Redesigning a minibinder against an SRPBCC family protein

The target is an SRPBCC family protein from Chloroflexota: MDTHLTGDYDIRRLPIVFDDVVVRQVNPEVMLPHHKESISINAPVKSVFAVMTDLDRWADWWPQIQNVRLPDGWTVNGPMSCRVMGVDLDGAVTIYDPDKELGFETNMPVGGRVLQHFTFTPENEGTRLTAEMDASGVGGMMFTRKRLLKELDRLKTNVESAETE

The starting design is a 71-residue helical minibinder: MKVEDRIWLLYTGQFLVNPDAEDEIDEFAIKNKGKSPKERLEKLLDFAEEVAKRTPGSSPLEDLIEIFRKN

Computed backbone of the complex, before any changes:
């Protein structure tokens, strides 16, 4: 598979050209819209859910994010705004079921959408956290499996450290 | 094109031509997240140029950098 672009690029066409490059540069399986990962966290579900719903603590496990705001609180279909990698993004809360499920939708610059869904399941005295992500468009390509796994590991460390204090 | 759209395209373009640079891109973004959009774009153009120099097949990224530096 050849993964290079040729010819002159018009700034008005850059998103299309980069989307085409994404298809050629990355394995077609990376273009699939769905990722699902699970981790075990040695903390009660209420503790894990509390950390993930404390907006001031999001940067502790997702360091690329700033200024997460929910003007209408945890309201399904309520607006969400944040700043990711220095770029302002808009979205919405899609699921809020205390201690069970949490979901977000984020609109990407230059096109695309990312949907994230977290499920919290008791596992022994801890939690099994399952994260699902659907990413589309050129703008959504930065939301990778590798980045998701890093975020989950940081979350695990943060929650578990608080439990042992 | 908005400055923030240019920033996102440069992040995406670097990842597309060199997926192994993902950690460096993240570190750059974290280091610079408190700066103004214009300052971030200026620094990101320099950063992206360095990624392009070490990346085989980076013509799309090089072209993007050239376009954004001129406009």
């Amino acid at each position: 598979m050849d993964t290079h672009l040729t010819g002159d690029y018009d700034i008005r066409r850059l998103p299309i050209v980069f989307d085409d490059v994404v298809v050629r540069q990355v394995n077609p399986e990376v273009m699939l819209p769905h990722h699902k990962e699970s981790i075990s966290i040695n903390a009660p579900v209420k503790s894990v859910f509390a950390v993930m719903t404390d907006l001031d603590r999001w940067a502790d496990w997702w360091p690329q994010i700033q200024n997460v705001r929910l003007p209408d609180g945890w309201t399904v279909n309520g607006p969400m705004s944040c700043r990711v990698m220095g770029v302002d993004l808009d979205g919405a809360v899609t699921i809020y079921d205390p201690d069970k499920e949490l979901g977000f939708e984020t609109n990407m610059p230059v096109g695309g959408r990312v949907l994230q869904h977290f499920t919290f399941t008791p596992e022994n005295e801890g939690t099994r956290l399952t994260a699902e992500m659907d990413a589309s468009g050129v703008g959504g390509m930065m939301f990778t499996r590798k980045r998701l796994l890093k975020e989950l590991d940081r979350l695990k460390t943060n929650v578990e450290s608080a439990e042992t204090e | 094109m908005k400055v923030e759209d240019r920033i996102w395209l440069l992040y995406t373009g670097q990842f597309l031509v060199n997926p192994d640079a993902e950690d460096e891109i993240d570190e750059f973004a974290i280091k610079n997240k408190g700066k103004s959009p214009k300052e971030r774009l200026e620094k990101l153009l320099d950063f992206a140029e360095e990624v392009a120099k070490r990346t085989p097949g980076s013509s799309p990224l090089e072209d993007l950098i050239e376009i954004f530096r001129k406009n």

The binder's first helix lies against a hydrophobic target patch that includes Met85, Val87, Val110 and Met142. Its second helix meets a polar stretch containing the target's Gln64, Lys146, Arg147 and Lys150.

Every structure and binding verdict here comes from computation rather than measurement. Each candidate mutates the best binder so far, called the reference.

Would you expect Thr12→Trp + Ile67→Met to loosen the binder's hold?

Result: Yes, the predicted hold loosens. Thr12 sits at the edge of the target's Val138 and Met142, and Ile67 rests on target Tyr9. The candidate cannot be placed reliably, so crowding by the bulky tryptophan is only a guess.

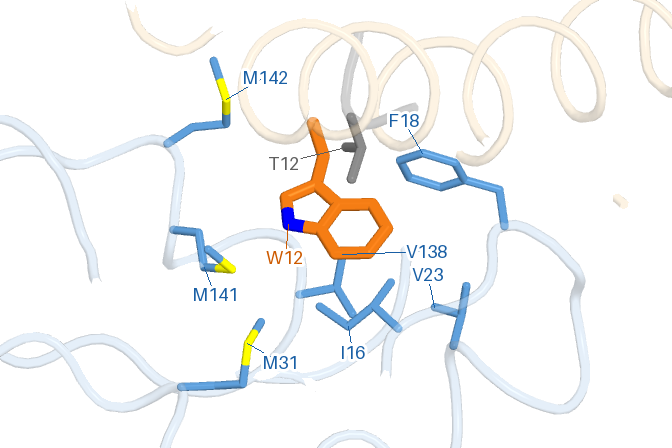
Thr12→Trp near target Val138, Met141 and Met142, with the old side chain gray, the new one orange and target residues blue. Throughout, dashed lines are the polar contacts of just the one model drawn; some don't hold up in repeat predictions, and the text doesn't count them.

What does Lys33→Gln do to the binder's affinity?

Result: It raises predicted affinity, and this becomes the reference. In helix 2, Lys33 hydrogen-bonds to the backbone of target Pro63, whereas Gln33 only grazes the surface. Binder Tyr11 gains contact with target Met142, which may help, but the local contacts don't explain the improvement.

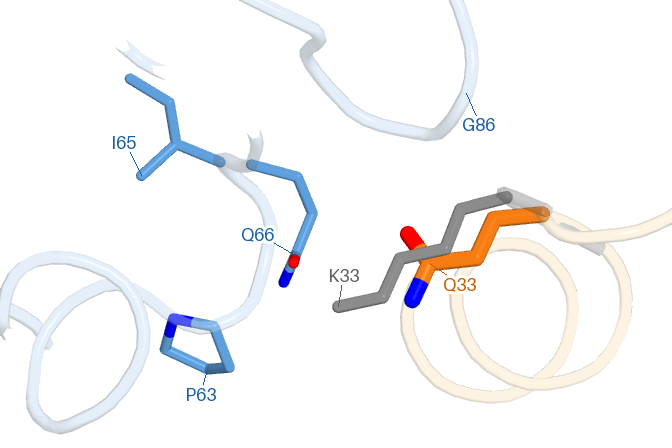
Lys33→Gln beside target Pro63 and Gln66.

Would Tyr11→Ser + Glu22→Lys make the binder better?

Result: Probably not; predicted binding is far worse. Tyr11 covers target Met85 and Met142, and Glu22 forms a salt bridge with target Arg147. No dependable model of the new complex emerges. Losing the ring and putting a positive charge beside arginine could each be costly.

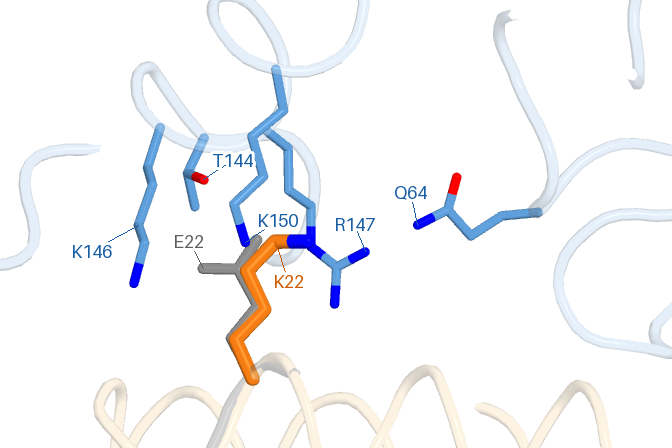
Glu22→Lys, laid onto the earlier design's pose, near target Lys146, Arg147 and Lys150.

Compared with the reference, does Glu4→Gln + Leu16→Phe improve binding?

Result: No, computed binding is on a par, so the reference stays. Gln4 trades a salt bridge with target Arg83 for hydrogen bonds to target Asp88. Phe16 keeps leucine's contact with target Met141 and also reaches the target's Val22 and Val26, without any net benefit.

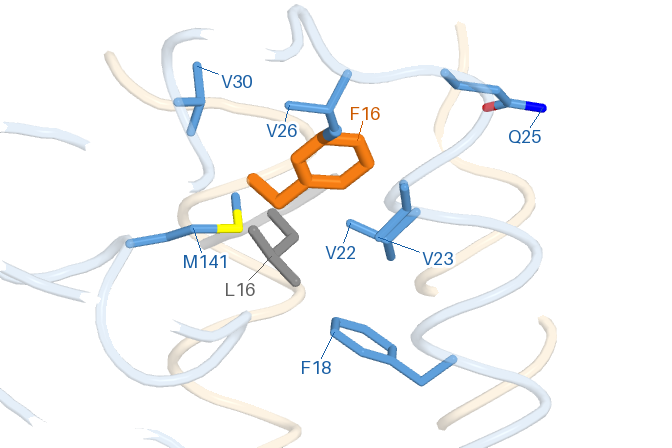
Leu16→Phe among target Val22, Val26 and Met141.

Does Pro19→Gly + Ile25→Val leave binding better or worse?

Result: Neither; modelled binding is about equal. Both positions are in helix 2. Position 19 makes no lasting contact before or after, and either side chain at 25 merely brushes target Met85.

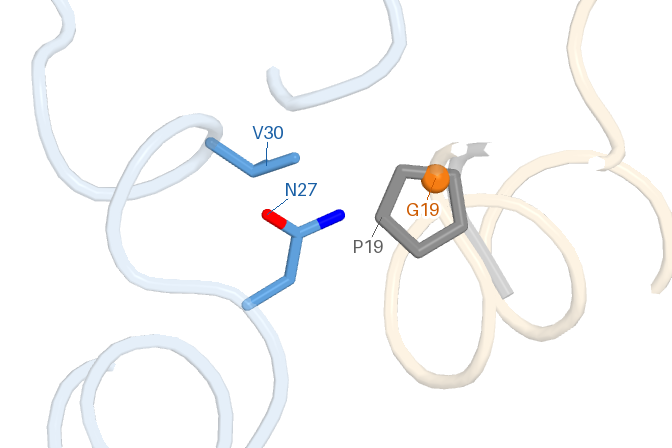
Pro19→Gly with target Asn27 and Val30.

Would you expect Phe15→Glu to loosen the binder's hold?

Result: No, it tightens the predicted hold and is carried forward. This helix 1 glutamate still lies against target Met142 and Thr144, as the ring does, and adds a salt bridge to target Arg147. It seems to suit the border between the nonpolar and charged surfaces, offering carbon atoms to one and a carboxylate to the other.

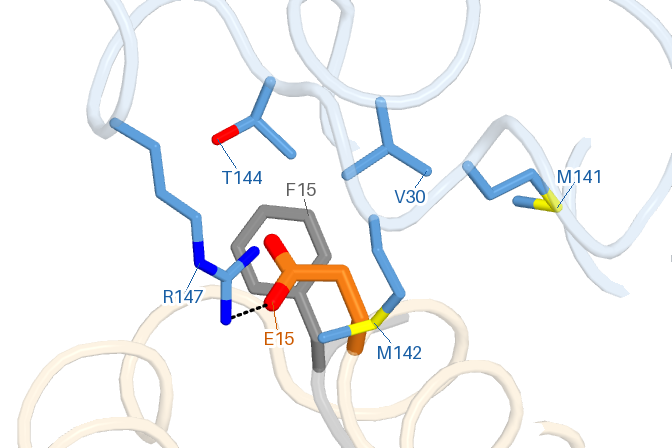
Phe15→Glu beside target Met142, Thr144 and Arg147.

What does Thr12→Val + Gly34→Ser do to affinity?

Result: It raises computed affinity, and both mutations join the reference. Valine swaps threonine's hydroxyl for a methyl at nearly the same size, and settles against target Val138, Met141 and Met142. Loop position 34 has no consistent partner either way. A better hydrophobic match is plausible, although neither mutation is tested alone.

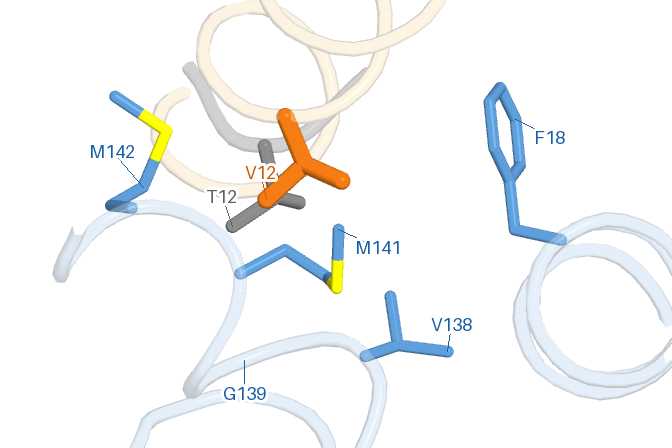
Thr12→Val against target Val138, Met141 and Met142.

Would Leu9→Met + Asp26→Asn make the binder better?

Result: Probably not; the prediction is worse. Met9 extends leucine's contact with target Val110 to the target's Leu14 and Phe18. In helix 2, however, neutral Asn26 loses aspartate's salt bridge to target Arg147 and hydrogen bond to target Gln64. Those losses may outweigh the extra packing.

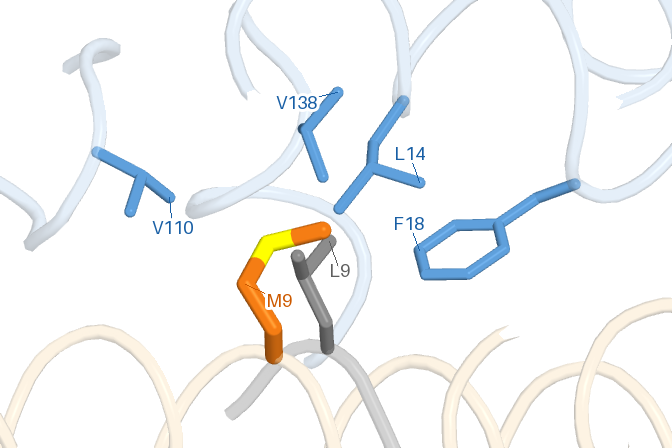
Leu9→Met near target Leu14, Phe18 and Val110.

Compared with the reference, does Met1→Phe + Asp26→Phe improve binding?

Result: No, predicted binding declines sharply. Met1 is hardly engaged, while Phe1 reaches target Phe18, Val22 and Val110. Phe26 also finds plenty to touch, but it cannot pair with the charge of target Arg147, and binder Glu15 loses its bridge to that arginine too. Added surface apparently fails to replace charge pairing.

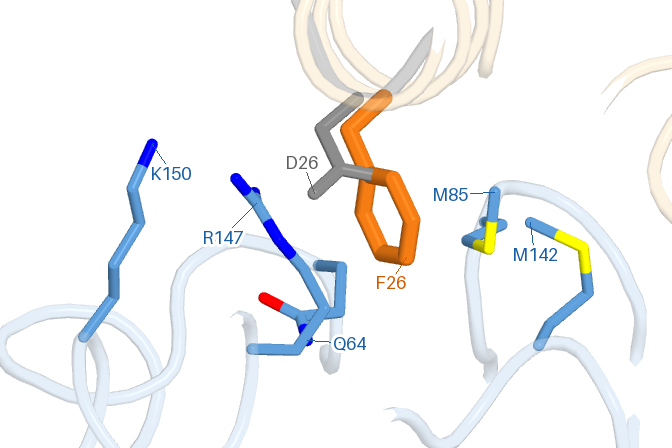
Asp26→Phe among target Gln64, Met85, Met142 and Arg147.

Does Ile67→Ser leave binding better or worse?

Result: Neither; expected binding is about equal. In this reference, position 67 in helix 4 has no stable contact with the target, and serine adds none.

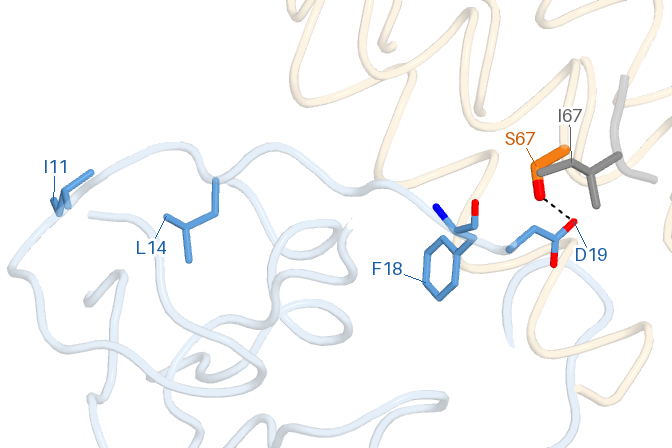
Ile67→Ser with target Ile11, Leu14 and Phe18.

Would you expect Glu15→Leu + Ile67→Glu to loosen the binder's hold?

Result: Yes, the modelled hold loosens. Leu15 touches target Met142 but gives up the salt bridge to target Arg147, while Glu67 picks up target Leu14. Together with the earlier gain over phenylalanine, this suggests that charge is what position 15 needs.

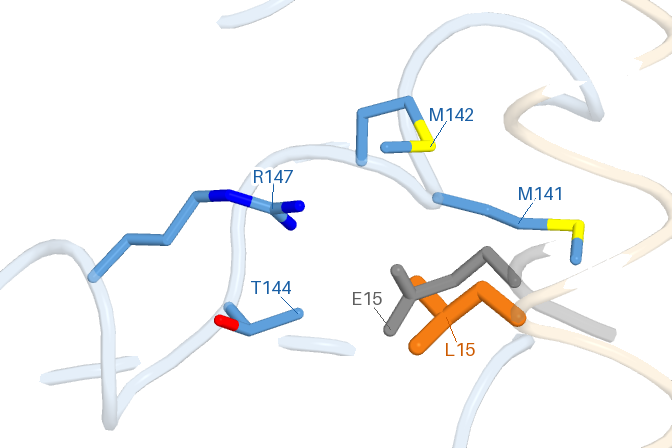
Glu15→Leu beside target Met142, Thr144 and Arg147.

What does Asp26→Leu do to affinity?

Result: It lowers predicted affinity greatly. Leucine rests on target Gln64 and Met85, but aspartate's hydrogen bond and its bridge to target Arg147 are gone. The binder also shifts, and its Glu4 lets go of target Arg83 and Val87. This single mutation isolates position 26 and suggests that losing the acid also hurts the asparagine and phenylalanine candidates.

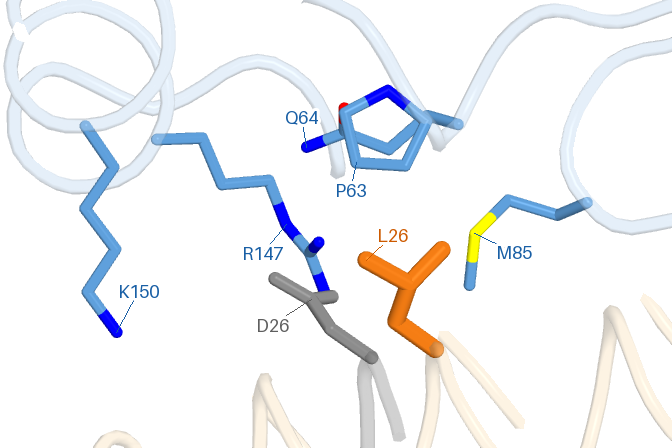
Asp26→Leu near target Gln64, Met85 and Arg147.

Would Glu4→Ala + Phe68→Gly make the binder better?

Result: Probably not; computed binding looks unchanged. Ala4 loses the bridge to target Arg83 and most of the contact with target Val87, while position 68 stays unengaged. Glu4 also sits near the target's negative Asp88, so repulsion may offset the value of its salt bridge.

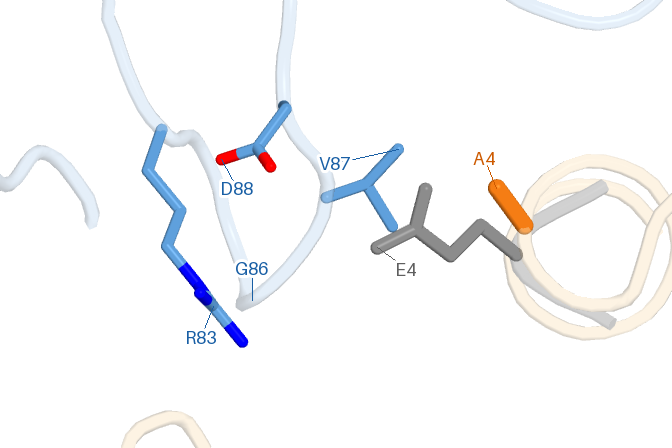
Glu4→Ala beside target Arg83, Val87 and Asp88.

Compared with the reference, does Arg40→Leu + Pro60→Gly improve binding?

Result: Yes, predicted binding improves greatly, making this the reference. In helix 3, Arg40 hydrogen-bonds to the backbone of target Gly86 but puts a positive charge near target Arg83. Leucine stays against that glycine without the repulsion. The binder shifts, and its Tyr11 gains a hydrogen bond to the backbone of target Met85. Charge relief is a likely explanation, although position 60, with no lasting contact before or after, could contribute through the shape of helix 4.

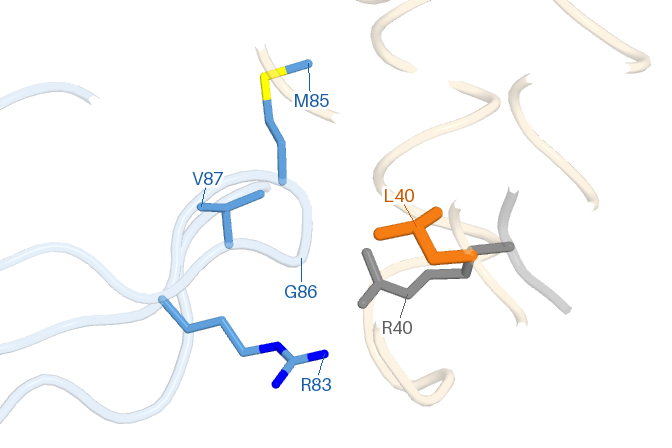
Arg40→Leu beside target Arg83 and Gly86.

Does Glu4→Leu + Lys35→Glu leave binding better or worse?

Result: Neither; modelled binding is about equal. Glu4 has already lost its salt bridge in this reference, and leucine preserves its contact with target Val87. Loop position 35 loses a backbone hydrogen bond to target Arg83, at no evident net cost.

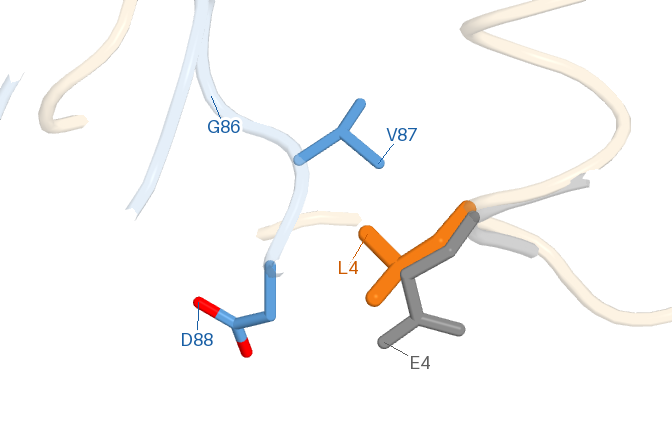
Glu4→Leu near target Val87 and Asp88.

Would you expect Phe68→Met to loosen the binder's hold?

Result: No, the predicted hold is essentially unchanged. Phe68 has no regular partner, whereas Met68 and binder Leu64 reach target Phe18 as the binder shifts. These helix 4 contacts appear to add little.

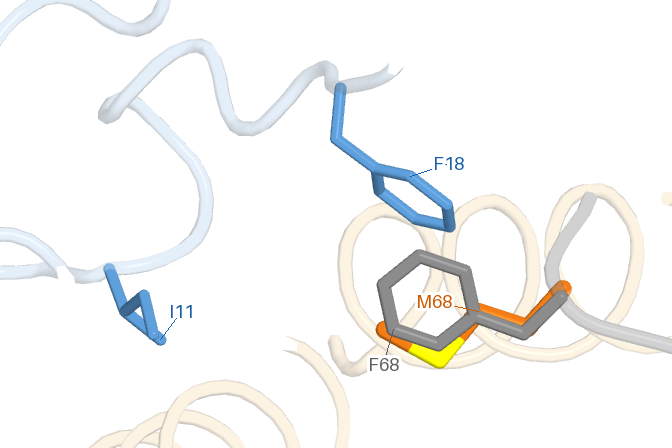
Phe68→Met with target Ile11 and Phe18.

The best design overall carries Thr12→Val + Phe15→Glu + Lys33→Gln + Gly34→Ser + Arg40→Leu + Pro60→Gly. Its interface is modelled with confidence, and it is predicted to bind far better than the start.

Its sequence is: MKVEDRIWLLYVGQELVNPDAEDEIDEFAIKNQSKSPKELLEKLLDFAEEVAKRTPGSSGLEDLIEIFRKN

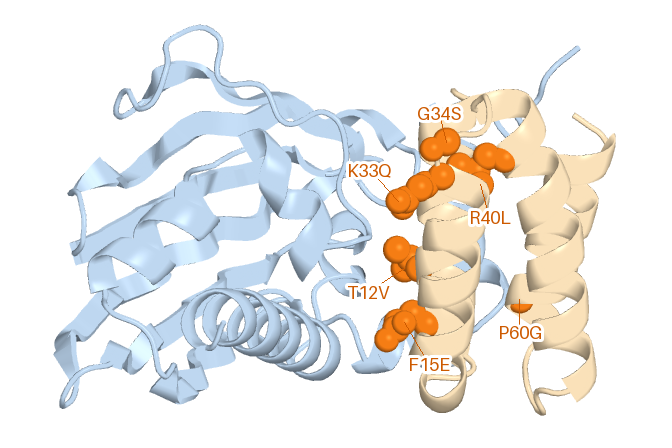
The final complex, with the target pale blue, the binder pale orange and side chains that differ from the start shown as orange spheres.

The predictions favor a binder that covers the target's hydrophobic patch with helix 1. Binder Trp8, never mutated here, lies against target Val84, Pro109 and Phe143, and binder Tyr11 covers target Met85 and Met142. Position 12 seems to prefer compact, nonpolar valine to bulky tryptophan, although both come paired with other mutations.

They also favor acids facing the target's Lys146, Arg147 and Lys150. The evidence is clearest for binder Glu15 and Asp26, with Glu22 and Asp23 completing the network. Glutamine is preferred to lysine at binder position 33, and leucine at 40, alongside Gly60, is preferred to arginine. Binder positions 4, 67 and 68 look tolerant. The things to avoid are positive charges near target Arg83 or Arg147, and trading the acids around Arg147 for more hydrophobic contact.